# Substitutions in a minibinder against a SKI/SNO/DAC domain-containing protein

The starting design was a helical minibinder of 93 residues, modelled with its second helix lying against a SKI/SNO/DAC domain-containing protein from Archelosauria.

Target sequence: GEFQTGYQEIEGINLGYLQVNGTQMFALAQVLSDLFKDIPRTTISKKMETLKIKSRRCDLRELRTLKAIRSVPTRAVKCSLISKADLEALCSSCKGLGPGRRKRKRR

Starting design: MSERARELLRELRDLIDRLSEEFGKQLMDMVLEEALYRIAEEEGEDVDVDSLSASQARQLLSFLDENFGGYDDRFAREFDRLRREFQEVERQQ

Predicted starting complex, target first:
């Protein structure tokens, strides 16, 4: 194919990627849904802003590739990408929050 | 798809536009992309953002409620109302 693709385990979660100019890029929707499932999205957005992480829109070739590996739905018309380096920075920023929404359980 | 369902989908799009104005387009785009991903996984089938089924619309509204329902009672009530309306349409099909 046009891109090298695969699945990478990040923090115990299997995430699809495509390689663009030597950089692994991940579908932001899959990252949020599978890796950051229980962290409020306003919190994620604030952390991305603070860390100066900017997702970017995929182009048509990237979108087709992401559909082929099932990182986005087949009928998706747009997709945002995040680099591995930015993903790792976001993971580090979220460590105090713990996985999931278990923070809303008993204290 | 019934005329009522089309009307409700237009109301849902208006609500999404208002959320975008309130919380910012980038956050809203992020939330919507994730919602469609989750709905497609849950149903095991493709999701067409421009032609959501009543069931898919209710799932989207539940996800919006999870993300925004605690910020403004007016949005929370809209989520509840539209979910009920889509459920009624689904019952009658």
């Amino acid at each position: 194919g046009e891109f090298q693709t695969g699945y990478q385990e990040i923090e115990g979660i299997n995430l699809g990627y495509l390689q663009v100019n030597g950089t692994q890029m991940f579908a932001l929707a899959q990252v949020l849904s599978d890796l950051f499932k229980d962290i409020p999205r306003t919190t994620i957005s604030k952390k991305m802003e603070t860390l100066k992480i900017k997702s970017r829109r995929c182009d048509l070739r990237e979108l087709r590739t992401l559909k082929a590996i099932r990182s986005v739905p087949t009928r998706a018309v747009k997709c945002s990408l995040i680099s591995k380096a930015d993903l790792e920075a976001l993971c580090s920023s979220c460590k105090g929050l713990g996985p999931g929404r278990r923070k809303r359980k008993r204290r | 798809m019934s005329e009522r369902a089309r009307e409700l989908l237009r109301e849902l799009r208006d609500l999404i536009d208002r959320l975008s104005e309130e919380f910012g387009k980038q956050l809203m785009d992020m939330v919507l992309e994730e919602a469609l991903y989750r709905i497609a996984e849950e149903e095991g089938e493709d999701v067409d953002v421009d032609s959501l089924s009543a069931s898919q619309a209710r799932q989207l509204l539940s996800f919006l409620d999870e993300n925004f329902g605690g910020y403004d009672d007016r949005f929370a009530r809209e989520f509840d109302r539209l979910r009920r309306e889509f459920q009624e349409v689904e019952r009658q099909q």

Along helix 2, binder L27, M30, V31 and E34 gathered around target R41. Binder E33 met the target strand at C79 and S80, and binder Y37 lay against target A29, Q30 and S33. Binder K25, R38 and E41 sat near like charges on the target. The following binder loop reached target T74 and R75, while helix 3 touched target R41 and T42.

All structures were computed, and the effect of each substitution was inferred from a prediction rather than measured. Each variant was compared with the reference, the best design up to that point. Substitutions always refer to the binder.

1. E34S/D46F was predicted to impair binding. In helix 2, the serine hydrogen-bonded to target R41 but lost the glutamate's salt bridge to it and the contacts with target L32 and S33. In the loop, the phenylalanine rested on target R75 and V77, giving up a hydrogen bond to target T74. Either substitution could have been responsible.

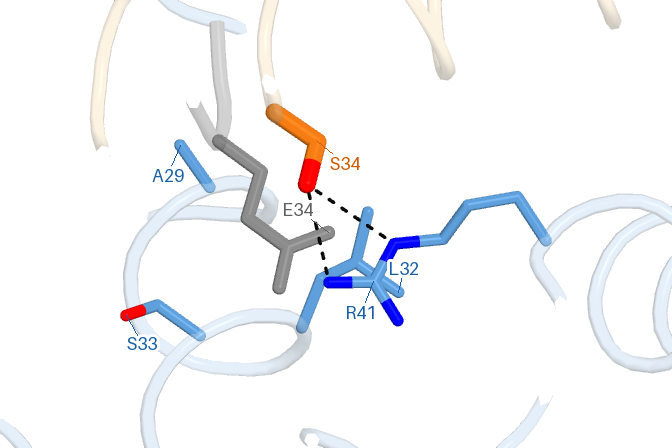
E34S with target A29, L32, S33 and R41; close-ups show the old side chain in gray, the new one in orange and target residues in blue. Here and below, any dashes link polar atoms that lie close in one sampled model; the discussion ignores those that don't recur across predictions.

2. D48N was expected to reduce affinity. The loop aspartate had formed a salt bridge with target R75, whereas the neutral asparagine made no lasting contact. Binder D46 also lost its hydrogen bond to target T74, suggesting that the charge had helped position the loop.

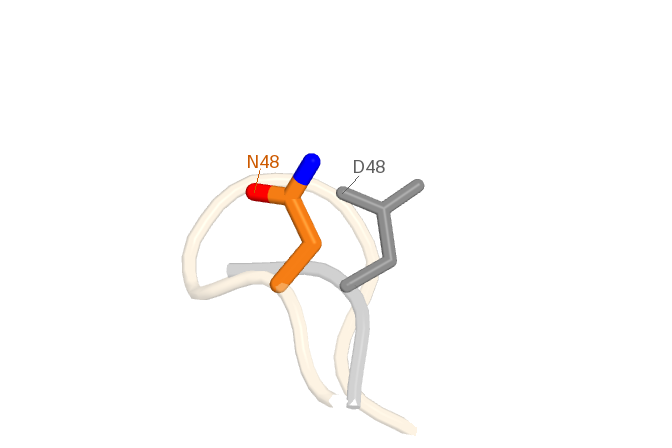
D48N, with the old binder superimposed on the new pose.

3. E34V/V47S was far less likely to bind, by the model. The glutamate had engaged target L32, S33 and R41, while the loop valine only grazed target R75. The variant could not be placed reliably, so its contacts were unknown. Loss of the salt bridge to target R41 was a plausible cause, though V47S may have contributed.

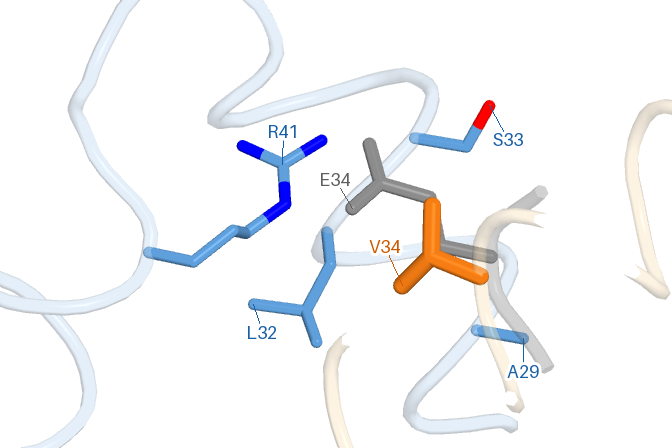
E34V with target A29, L32, S33 and R41.

4. For D48N/N67Q, the prediction was weaker binding. The longer amide in helix 3 stayed against target R41 and added a hydrogen bond to its backbone. That apparently did not make up for the loop, which again lost its salt bridge to target R75 and its hold on target T74.

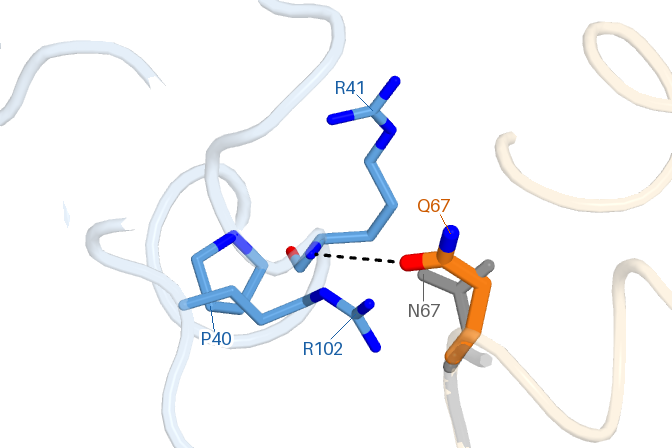
N67Q with target P40, R41 and R102.

5. R38K/E41R was expected to enhance affinity and became the reference. Binder E41 had faced the like charge of target D34. The arginine replacing it formed a salt bridge there, hydrogen-bonded to target S33 and lay against target P73. One helical turn earlier, the lysine kept contact with target S33 without sitting so near target R41. Better charge matching probably helped, but neither substitution was tested alone.

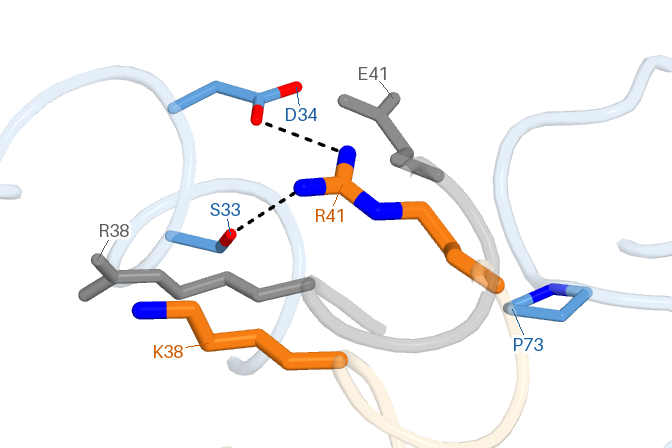
R38K/E41R with target S33, D34 and P73.

6. L27G was predicted to impair binding. The leucine had covered target R41, T42 and S45, while glycine only brushed the last of these. The likely cost was lost nonpolar packing, perhaps along with a more flexible helix 2.

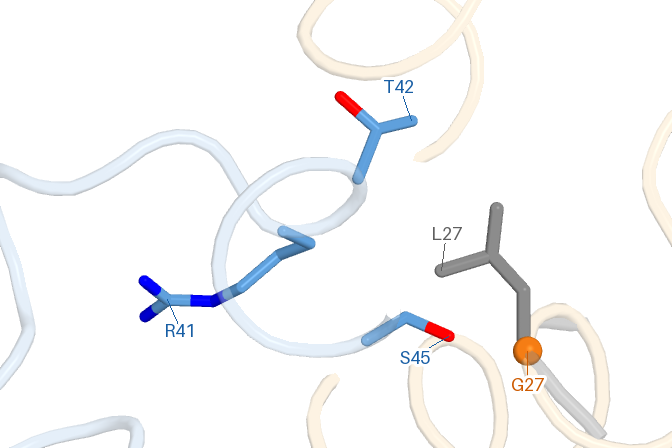
L27G with target R41, T42 and S45.

7. G44P made binding more likely, by the model, and was carried forward. This loop position kept its backbone hydrogen bond to target R75, and binder V47 gained a backbone-to-backbone bond with the same residue. Proline restricts the chain much more than glycine and may have held the loop in a suitable shape.

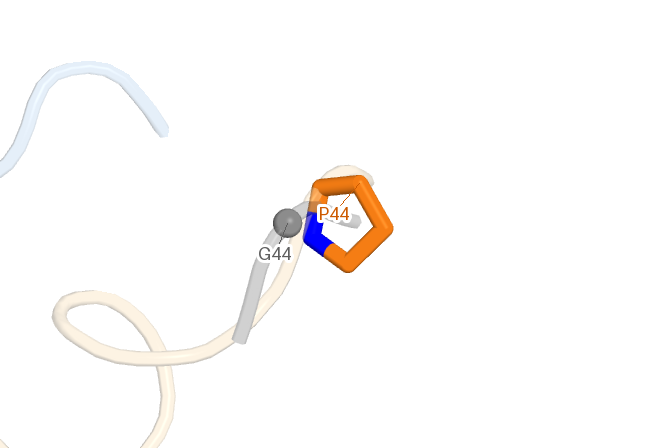
G44P in the binder.

8. With L27S/Y71Q, affinity was expected to fall. The small serine only skimmed target R41, T42 and S45, where the leucine had packed. In helix 3, the glutamine kept neither the tyrosine's packing nor its hydrogen bond with target T42. Both stripped contact from the same patch, and their shares could not be separated.

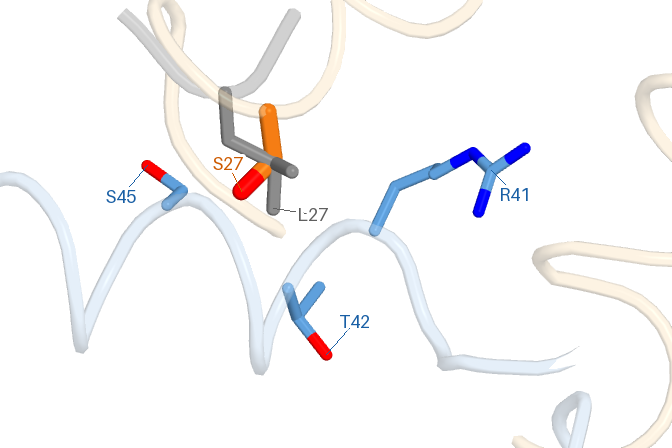
L27S with target R41, T42 and S45.

9. F23P was predicted to impair binding severely. Neither residue at this helix 1 position made a persistent target contact, although binder Y71 lost its hydrogen bond to target T42. Proline may have acted indirectly, disrupting the helix or the binder's internal packing.

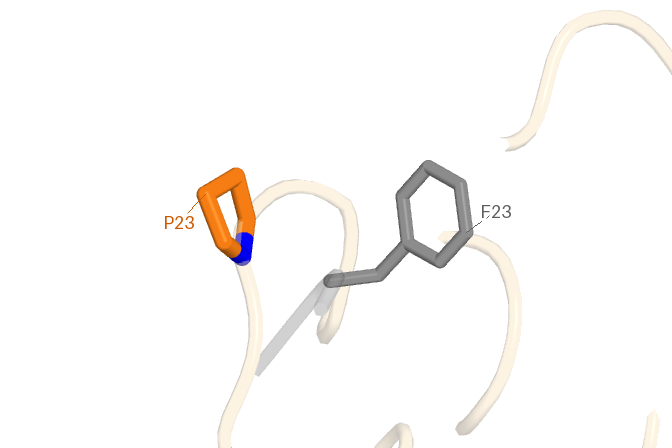
F23P, with the old binder superimposed on the new pose.

10. S62A left predicted binding essentially unchanged and was not kept. Neither serine nor alanine at this helix 3 position engaged the target consistently.

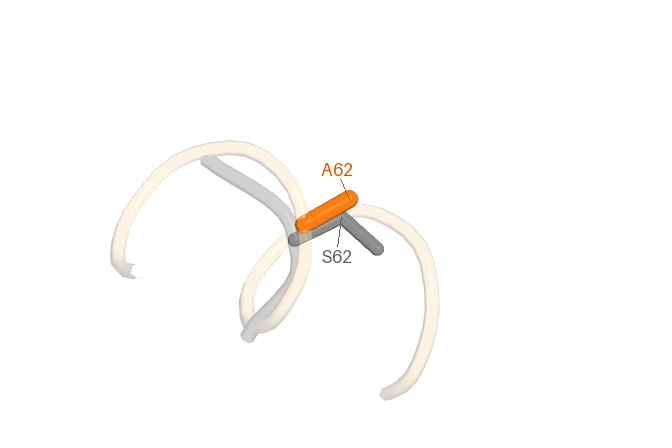
S62A in the binder.

11. D46N was expected to reduce affinity greatly. In the reference, this loop aspartate formed a salt bridge with target R75 and lay against target V77. Asparagine only grazed target R75, and binder V47 lost its backbone bond to that residue. The two side chains are similar in size, which pointed to charge as the important property.

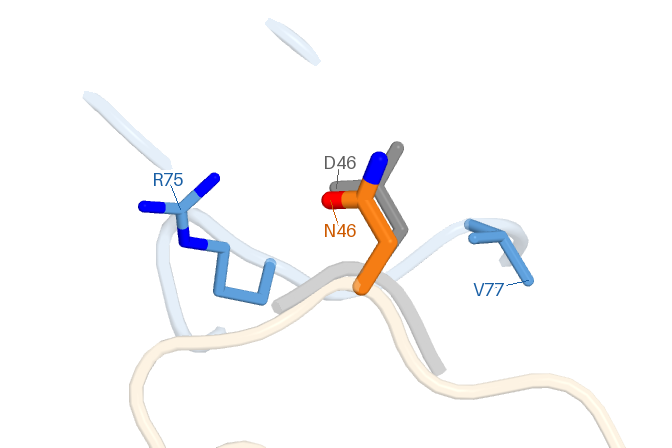
D46N with target R75 and V77.

12. E33S/P44Q was much less likely to bind, by the model. The serine lost the glutamate's packing on target C79 and S80 and its hydrogen bonds to the latter. The glutamine kept the backbone bond to target R75 but lacked proline's rigidity. The decline could have come from either site.

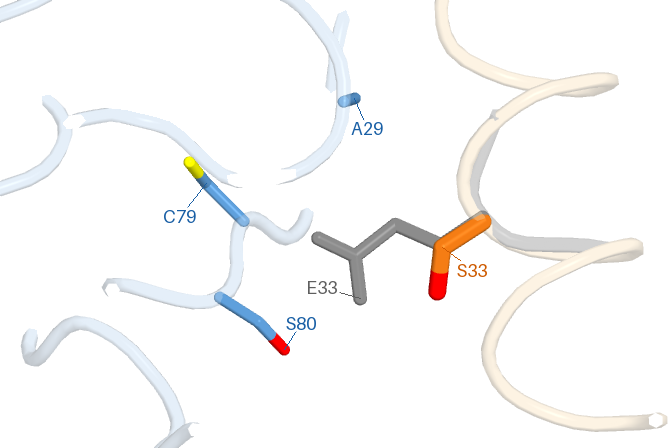
E33S with target A29, C79 and S80.

13. E33H brought a large drop in predicted affinity. The histidine left target C79 and S80 and settled against target R57 and K78. These basic neighbors may have suited it poorly, and a new salt bridge between binder D29 and target R57 did not compensate.

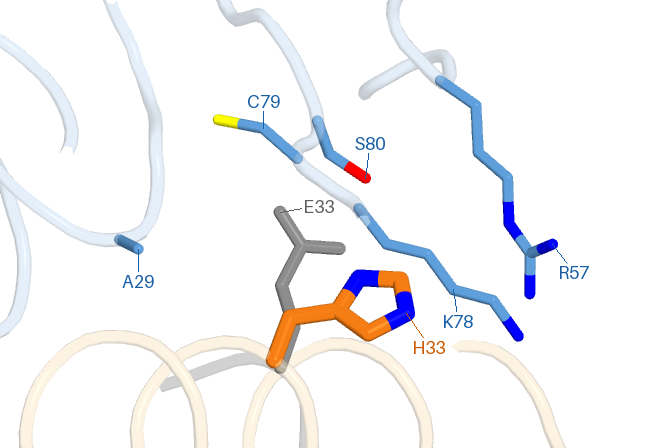
E33H with target A29, R57, K78, C79 and S80.

14. E33I was expected to leave affinity about the same, and the reference stood. Isoleucine made only glancing contacts around the target strand, and binder D29 again paired with target R57. The glutamate's hydrogen bonds therefore appeared replaceable. The contacts did not clearly explain why isoleucine was tolerated when histidine was not.

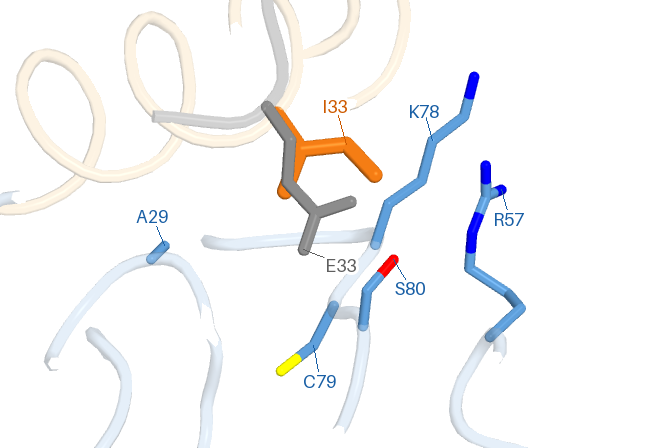
E33I with target A29, R57, K78, C79 and S80.

15. E34P made binding far less likely, by the model. No dependable placement emerged for this variant. Proline could not reproduce the glutamate's salt bridge to target R41 or its hydrogen bond to the backbone of target S33, and it may also have distorted helix 2.

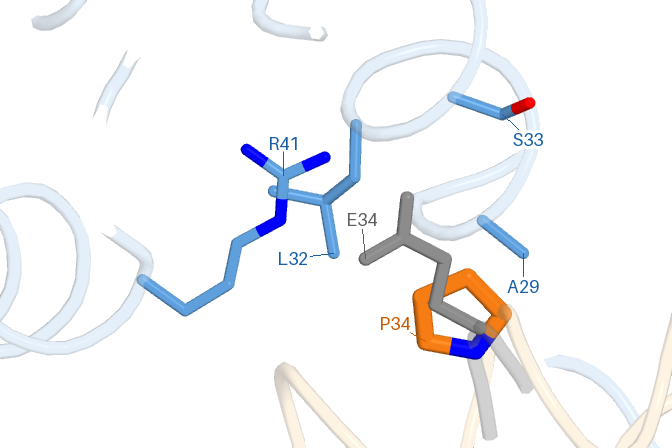
E34P, superimposed on the earlier design's pose, with target A29, L32, S33 and R41.

16. V47E was predicted to impair binding strongly. The glutamate lay against target R75 and A76 and hydrogen-bonded to the latter's backbone, but the valine's backbone bond to target R75 disappeared. Binder L27, Y37 and A40 each lost a contact too, suggesting that accommodating the longer side chain disturbed the wider fit.

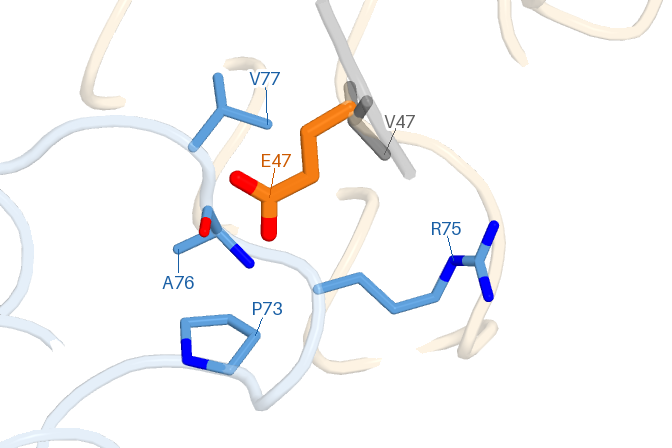
V47E with target P73, R75, A76 and V77.

17. With P44R, affinity was expected to fall sharply. The backbone bond to target R75 persisted, so the contacts offered no explanation. Lost loop rigidity, or added positive charge near target R75, may have been the cause.

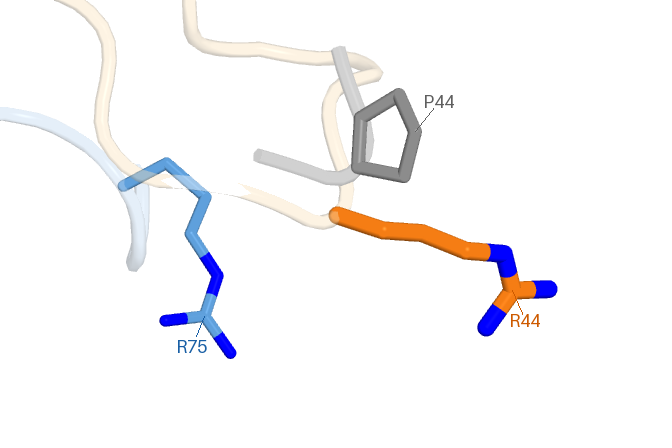
P44R with target R75.

18. D72L was about as likely to bind as the reference, by the model, and was not adopted. This loop position had no sustained target contact with either side chain.

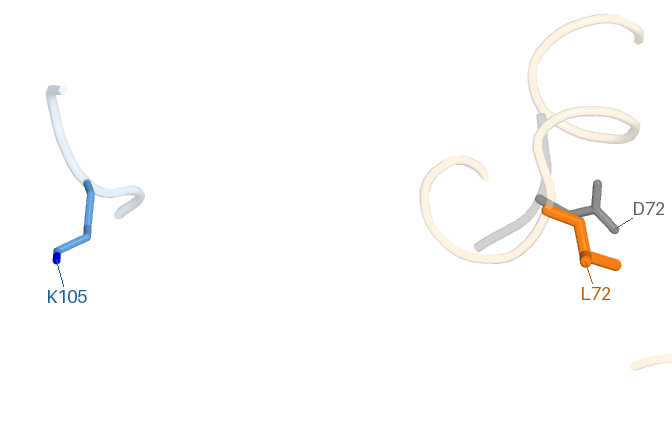
D72L with target K105.

19. E43A was predicted to improve binding and became the reference. The loop glutamate had only brushed target R75, whereas alanine sat against it. A compact side chain may have allowed a closer fit, worth more here than an opposite charge that formed no salt bridge.

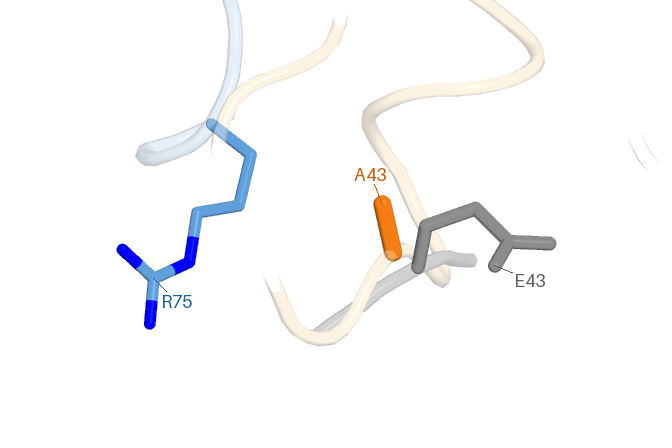
E43A with target R75.

The best design overall carried R38K/E41R/E43A/G44P and was predicted to bind far better than the starting design.

Final design: MSERARELLRELRDLIDRLSEEFGKQLMDMVLEEALYKIAREAPEDVDVDSLSASQARQLLSFLDENFGGYDDRFAREFDRLRREFQEVERQQ

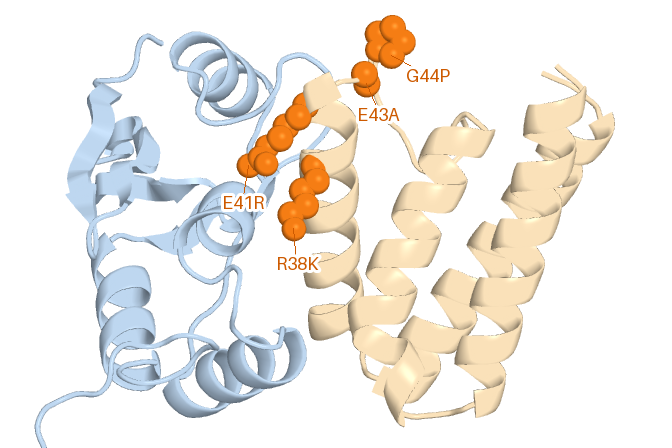
The final complex, with the target in pale blue, the binder in pale orange and side chains that differ from the start as orange spheres.

Against this target, the predictions favored a helix combining nonpolar packing with matched charges. Binder position 27 suited a hydrophobic side chain such as leucine over target R41, T42 and S45, with binder M30 and Y71 on the same patch. Binder position 34 appeared to need an acid facing target R41. Arginine at binder position 41, introduced together with lysine at 38, complemented target D34. Binder Y37 made broad contact but was never varied, and binder position 33 accepted glutamate or isoleucine.

In the binder loop, the predictions favored a close fit around target R75: alanine at 43, proline at 44, aspartate at 46 and valine at 47, with aspartate also preferred to asparagine at 48 in the starting design. They disfavored neutralizing those aspartates, shrinking binder L27, placing proline at helical positions 23 or 34, and giving the binder histidine at 33, arginine at 44 or glutamate at 47.